Substitutions in a nanobody against a hemerythrin-like protein

The target is a hemerythrin-like domain-containing protein from Actinomycetota.

Target sequence: MCSYCGCKDIDLIGRYMDEHEQLVNELGILRRACDKQDLDAVQAACAHLAGLMQPHFDSEERSLFAVLREDEDFTEHVDDLCAEHGDLWGLFDAVKQGDFGGYKAFEDRLRVHMDREDNGLFPAAAVSLDGPSWERIMELA

Starting nanobody, numbered sequentially rather than by an antibody scheme: EVQLVESGGGLVQAGESLRLSCAASGSIFDSYFMGWYRQPPGKQREGVAAILGGDLAIYAESVKGRFAISKANAKNTVYLQMNSLRPEDTAVYYCKVFLGRGEYWGQGTQVTVSS

Computed backbone of the complex, before any changes:
């Protein structure tokens, strides 16, 4: 259970953390498919995982990240997280194309990325942002 | 496992200052998030200040310009300097850190600001 002192109670943060749990579940499916070197299972797992990753990353970038980037204090941290989305797509594509040994690098990088959000950026945003900012973020999400 | 112990709370008059300390029993160097929270009487716990990524200080709007968060890695300690205190700052103050996948909280220290 997440105990971020109310940050999970913000609708959008709670949604993003739930999506992170879904991604973790799909990582397990992908790992098993890669271990079996089962191309059909890998392709199916990648299709489902992309269907979760794309809308999740897009929503973060157009809403929470865009609004936080307006604060010069947050800009560097947000730019780094956005760049990590691109890096993760690169690792994902390699696994999808048959580099099954690459799943560990992809999984490790995605888990670190989600941890930086869940246990870093999201609590920080909950501390610093006011109600009007959250209204804007939720409209763009 | 890390233990966190807050100190520095007390009873002060409005306009005065306090410095809270949160001493960790182990290294907090790798913590990506270190924060101070408070629970006013009869209210939910709320965020006050945090250090993100080891270097970015972040504040709730209600304390900006009055409070300053800092850390001393060599002492494994997080500080909250609270200036220009107001009665509405009265609360139990807690520190929190994330280390690895673990979330660690202190026991809290009472701050009471009288008018």
């Amino acid at each position: 259970m997440c105990s971020y002192c109310g940050c999970k109670d913000i609708d959008l943060i709670g949604r993003y953390m739930d999506e992170h749990e879904q991604l973790v579940n799909e990582l397990g499916i992908l790992r098993r498919a890669c271990d079996k070197q089962d191309l059909d299972a890998v392709q199916a797992a990648c299709a489902h995982l992309a269907g979760l990753m794309q809308p999740h990353f897009d929503s973060e970038e157009r809403s929470l990240f865009a609004v936080l980037r307006e604060d010069e204090d947050f800009t560097e941290h947000v730019d780094d997280l956005c760049a990590e989305h691109g890096d993760l797509w690169g690792l994902f594509d390699a696994v999808k194309q048959g580099d099954f040994g690459g799943y560990k690098a992809f999984e490790d990088r995605l888990r670190v990325h989600m941890d930086r959000e869940d246990n870093g950026l999201f609590p920080a945003a909950a501390v610093s942002l006011d109600g009007p900012s959250w209204e804007r973020i939720m409209e763009l999400a | 496992e890390v233990q966190l112990v807050e100190s520095g709370g007390g009873l002060v008059q409005a306009g005065e200052s306090l410095r809270l300390s949160c001493a960790a029993s182990g290294s907090i160097f790798d913590s990506y998030f270190m924060g101070w929270y408070r629970q006013p009487p009869g209210k939910q716990r709320e965020g006050v200040a945090a250090i993100l990524g080891g270097d970015l200080a972040i504040y709730a709007e209600s304390v900006k310009g009055r409070f300053a968060i800092s850390k001393a890695n060599a002492k494994n300690t997080v500080y909250l300097q609270m200036n220009s205190l107001r009665p509405e700052d009265t609360a139990v103050y807690y520190c929190k850190v994330f280390l690895g996948r673990g979330e660690y909280w202190g026991q809290g220290t009472q701050v009471t600001v009288s008018s």

All structures and binding effects here are computed, not measured, and may be mistaken.

Step 1 introduces Y32M+K96G, and predicted binding deteriorates sharply from the starting design, our first reference. In the reference, Y32 in the binder's CDR1 rests against target R116 and G120, while K96 in CDR3 has no stable contact. The variant cannot be placed reliably on the target. Losing the aromatic ring may matter, but glycine could also loosen the base of CDR3.

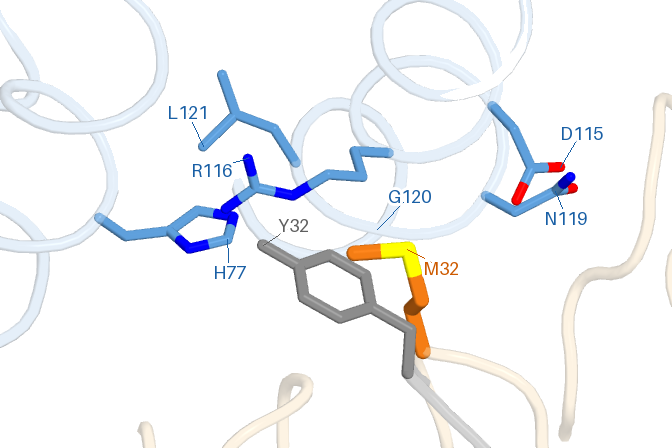
Y32M near target R116 and G120, with the old side chain gray, the new one orange and target residues blue. Throughout, dashed lines are the polar contacts of just the one model drawn; a bond that most other predictions lack is treated as absent in the text.

In step 2, F33W+L52M leaves predicted affinity greatly diminished. Binder F33 in CDR1 normally covers target G120, P123 and A124, and L52 in CDR2 meets target H77, G120, L121 and A124. No dependable binding arrangement emerges for the variant. Glycine and alanine let side chains approach a helix closely, so this patch may require a particular shape as well as hydrophobicity.

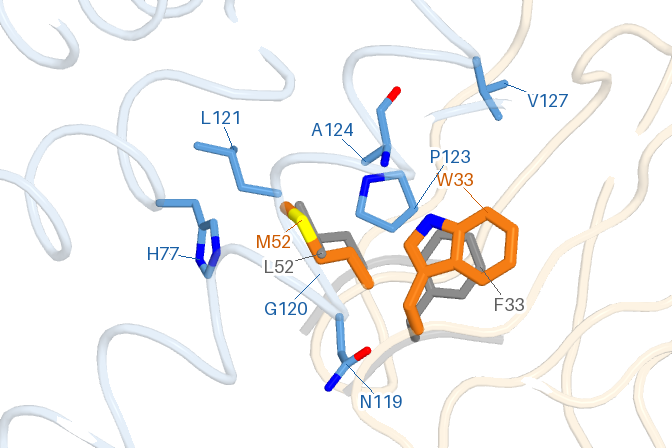
F33W+L52M beside target H77, G120, P123 and A124.

Carrying Y32P+F33Y in step 3, the binder probably binds about as well as the reference, which is kept. P32 only grazes target N119 and G120, and Y33 holds target P123 and A124 but gives up G120. Binder L56 also loses target H77, and binder R101 loses its salt bridge to target D115. Neither that bridge nor the ring at position 32 seems indispensable.

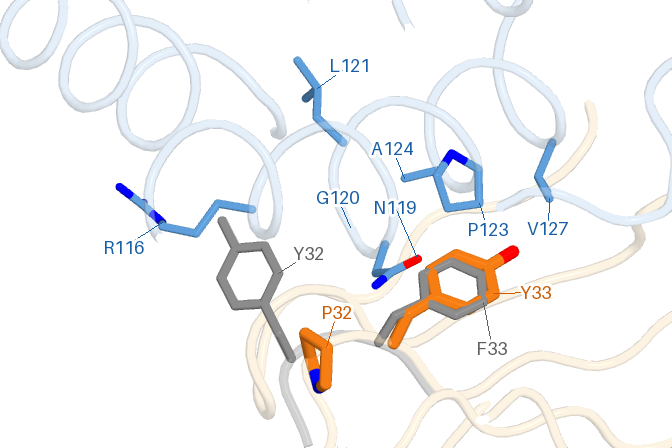
Y32P+F33Y with target N119, G120, P123 and A124.

All told, the F33S+D55S+L56H+F98Y variant of step 4 is predicted to bind far more weakly. In the reference's CDR2, D55 skims target H77 and L56 lies against target D73, F74 and H77, while F98 in CDR3 meets target N119. The variant's placement is uncertain. Removing the F33 ring and making position 56 more polar plausibly costs hydrophobic packing, though the effects cannot be separated.

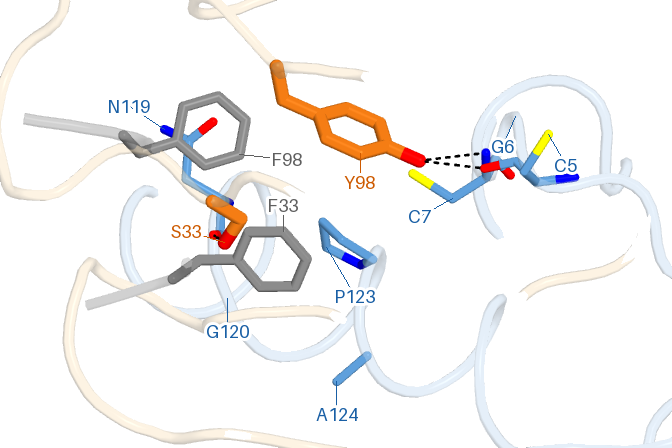
F33S and F98Y near target N119, G120, P123 and A124.

After L52D+F98Y in step 5, modelled binding deteriorates greatly, and no trustworthy complex results. Aspartate puts a charge where binder L52 nestled against target L121 and A124, and burying a charge without a partner is costly. That is a likely explanation, but the hydroxyl added at binder position 98, near target N119, could contribute.

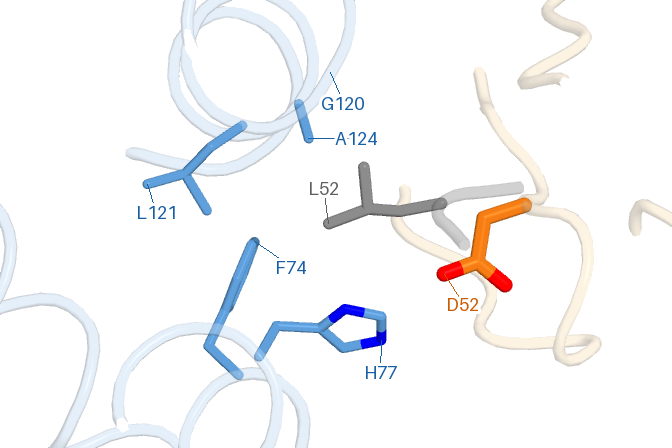
L52D laid onto the reference pose, among target H77, G120, L121 and A124.

Step 6 makes F33N+D55Y+L56R+E103L, and computed affinity falls far below the reference. Polar side chains replace the binder's hydrophobic F33 and L56, and leucine cannot supply the side-chain hydrogen bonding of E103, the CDR3 residue bonded to target S3. Any of these could hurt, but the variant's position is too uncertain to reveal its contacts.

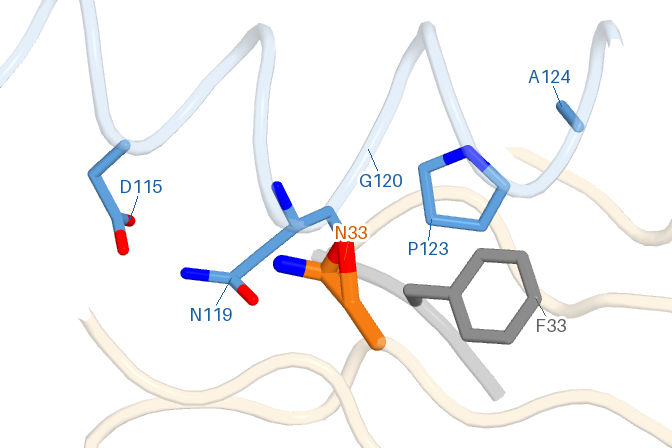
F33N beside target G120, P123 and A124.

With D55E+I58L in step 7, the nanobody is probably a weaker binder than the reference. E55 loses the faint contact with target H77, while L58 in CDR2 meets the same target residues as isoleucine did: F74, A124 and S128. Elsewhere, binder L52 loses target L121, R101 its salt bridge and E103 its hydrogen bond. Even conservative changes in length or branching may shift how the binder sits.

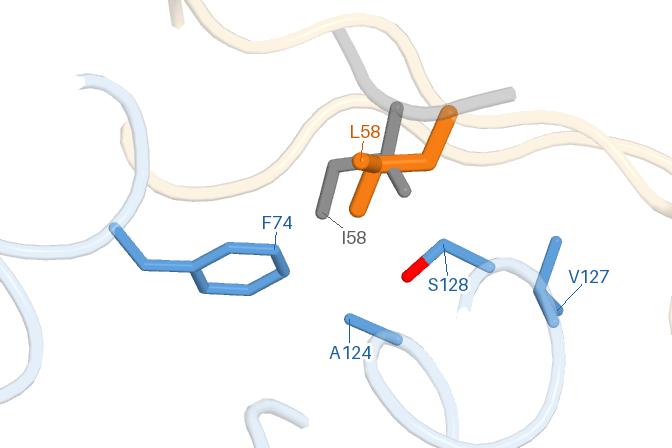
I58L with target F74, A124, V127 and S128.

Overall, the L56F+R101T variant of step 8 is expected to bind much more weakly. F56 leaves target D73, F74 and H77 for E76, and T101 makes no lasting contact where arginine paired with target D115. Since step 3 loses that salt bridge without a net penalty, a poor fit of the larger ring is the likelier cause, although it is not tested alone.

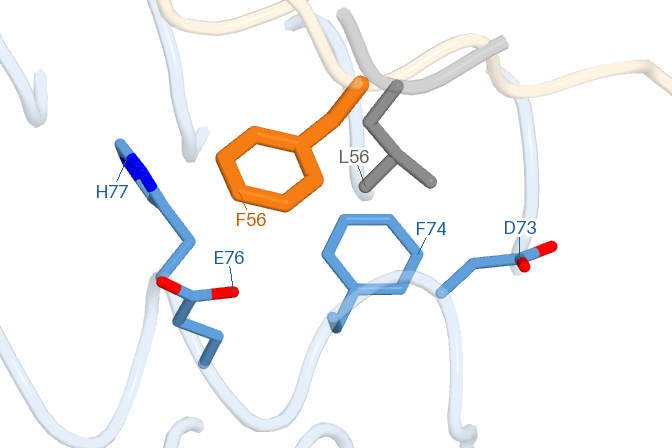
L56F with target D73, F74, E76 and H77.

Predicted binding after L52K+G53L+G100D+E103K, step 9, deteriorates severely. In the reference, G53 in CDR2 just brushes target H77, and G100 in CDR3 has no regular partner. The variant finds no convincing placement. Lysine brings charge into the hydrophobic site of binder L52, leucine adds bulk next to it, and the charge facing target S3 is reversed, so several causes are possible.

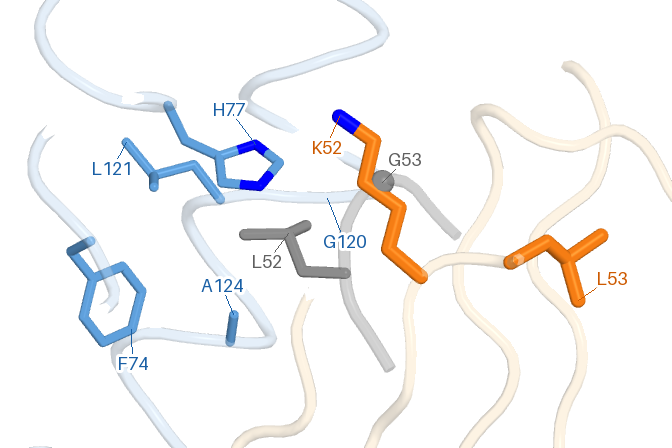
L52K and G53L laid onto the reference pose, near target H77, L121 and A124.

In step 10, L52T+L56E leaves modelled affinity far lower, with no reliable bound structure. The binder's two leucines flank target H77, with L52 also reaching target L121 and L56 reaching target F74. A shorter, polar threonine and a charged glutamate are presumably poor covers for this largely nonpolar surface.

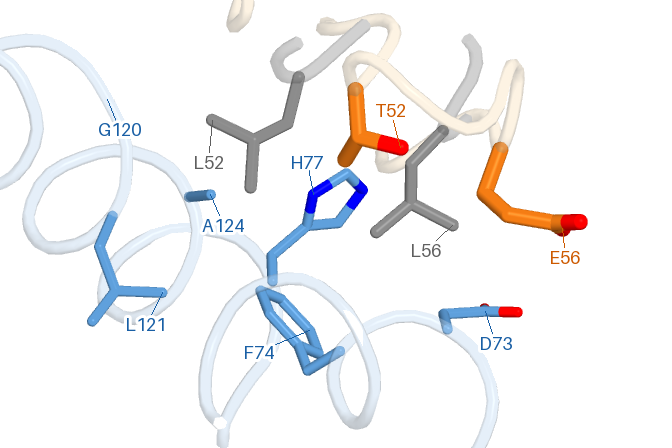
L52T+L56E around target F74, H77 and L121.

Carrying D55S+L56M in step 11, the nanobody is probably a far weaker binder. S55 no longer reaches target H77, and M56 keeps target D73 and H77 but loses F74. Binder F98 gains target P123, yet binder F33, Y37 and I58 lose target G120, C5 and A124, respectively. As in step 8, a hydrophobic replacement for L56 misses target F74, suggesting that leucine's shape matters.

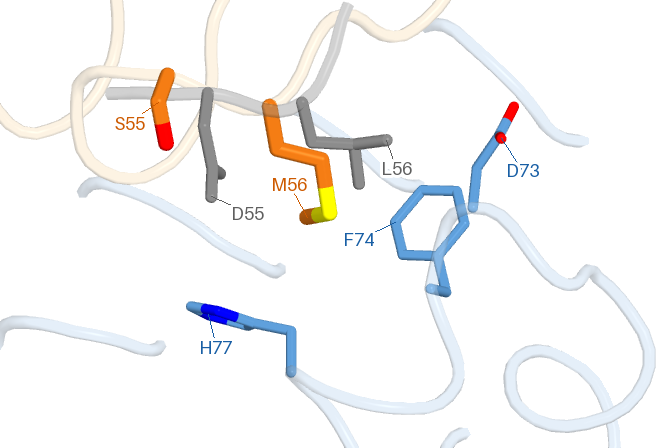
D55S+L56M beside target D73, F74 and H77.

Taken as a whole, the Y32Q+I58W+Y59V+E103T variant of step 12 is predicted to bind much more weakly. In the reference, I58 sits against target F74, A124 and S128, and its CDR2 neighbour Y59 lightly touches target V127 and S128. Tryptophan may be too bulky here, but without a credible complex its effect cannot be told from the others.

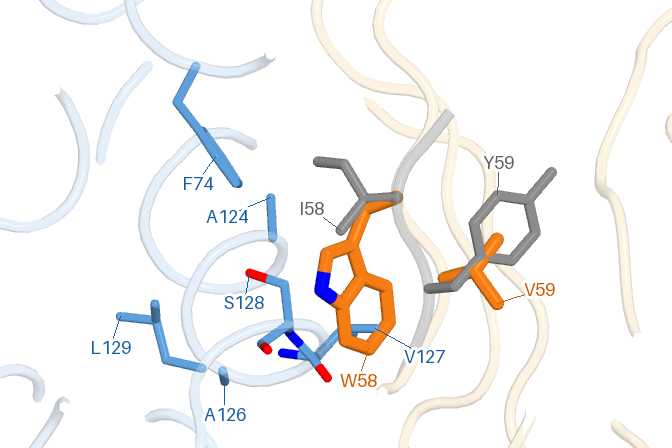
I58W and Y59V laid onto the reference pose, near target F74, A124, V127 and S128.

After G53D+G102D in step 13, predicted binding improves, and this variant becomes the reference. Where glycine only brushed target H77, D53 forms a backbone hydrogen bond to it and a salt bridge with target R116. Position 102 in CDR3 has no stable contact before or after. Binder Y32 trades target G120 for D115, I58 trades target S128 for V127, and framework W105 loses target C5. The contacts point to D53, which pairs a charge beside the hydrophobic patch while leaving its side chains intact, though D102 may help indirectly.

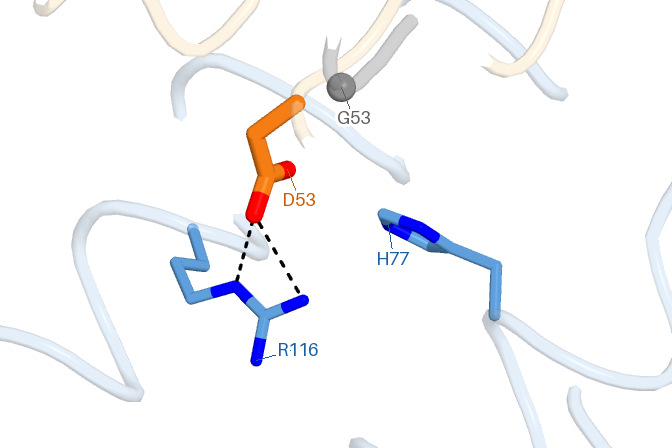
G53D with target H77 and R116.

Step 14 adds F29A+Y32N+D55G+F98G, and computed affinity improves over the new reference, so these substitutions are also carried forward. N32 moves from target D115 and R116 to N119. G98 gives up phenylalanine's packing against target M1, C2 and N119, keeping only a light touch on N119, and binder D102 gains a backbone hydrogen bond to that residue. Binder positions 29, in CDR1, and 55 have no steady contact either way. Smaller side chains may let the loops settle around target N119, but no single substitution can be credited.

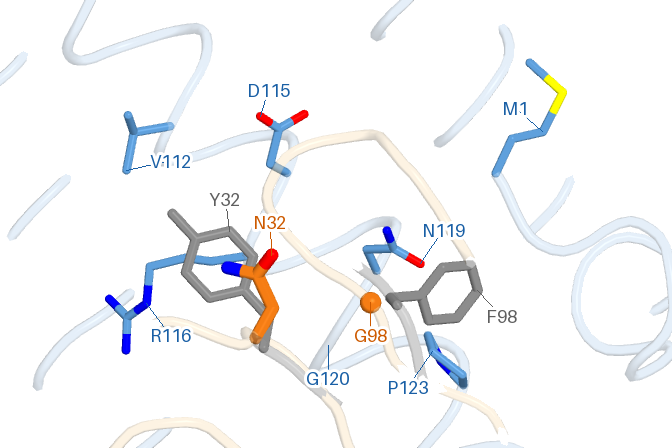
Y32N and F98G with target M1, D115, R116 and N119.

With F33Y+D53T in step 15, the binder is probably weaker than the reference, which stays. Y33 keeps target G120, P123 and A124 and adds N119, while binder N32 shifts from target N119 to R116. T53 loses both the hydrogen bond to target H77 and the salt bridge with target R116. Because F33Y is tolerated alongside Y32P in step 3, losing the aspartate is the more plausible cause.

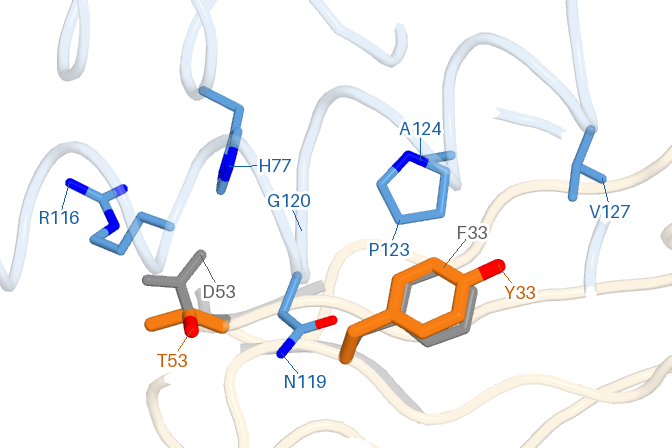
F33Y+D53T with target H77, R116, N119 and P123.

The best design is that of step 14, which carries F29A+Y32N+G53D+D55G+F98G+G102D and is predicted to bind far better than the start, with a confidently modelled interface.

Its sequence: EVQLVESGGGLVQAGESLRLSCAASGSIADSNFMGWYRQPPGKQREGVAAILDGGLAIYAESVKGRFAISKANAKNTVYLQMNSLRPEDTAVYYCKVGLGRDEYWGQGTQVTVSS

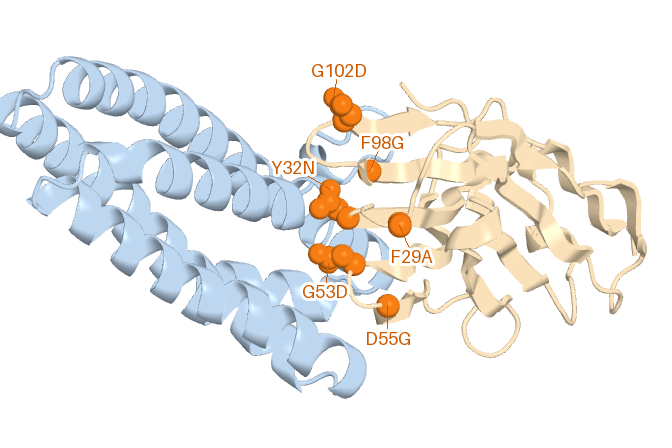
The whole final complex, with the target pale blue, the binder pale orange and side chains that differ from the start as orange spheres.

The predictions favor a binder that covers the target's helical surface with closely fitting hydrophobic side chains. That means a phenylalanine-sized ring at position 33 over target G120, P123 and A124, leucines at 52 and 56 around target H77, and isoleucine at 58 against target F74, A124 and V127. Binder framework residues Y37, R45 and W105 add packing on the target loop at Y4 and C5.

Around this core, they favor polar contacts: aspartate at binder position 53 for target H77 and R116, glutamate at 103 for target S3, and asparagine at 32 with glycine at 98 near target N119, which makes backbone hydrogen bonds with binder G100 and D102. The salt bridge from binder R101 appears dispensable, and in the best design that arginine lies near the like-charged target R111. The predictions argue against charged or small polar residues at 33, 52 and 56, and against reshaping 52, 56 or 58 even with other hydrophobic residues, bearing in mind that each such substitution is tried only in combination.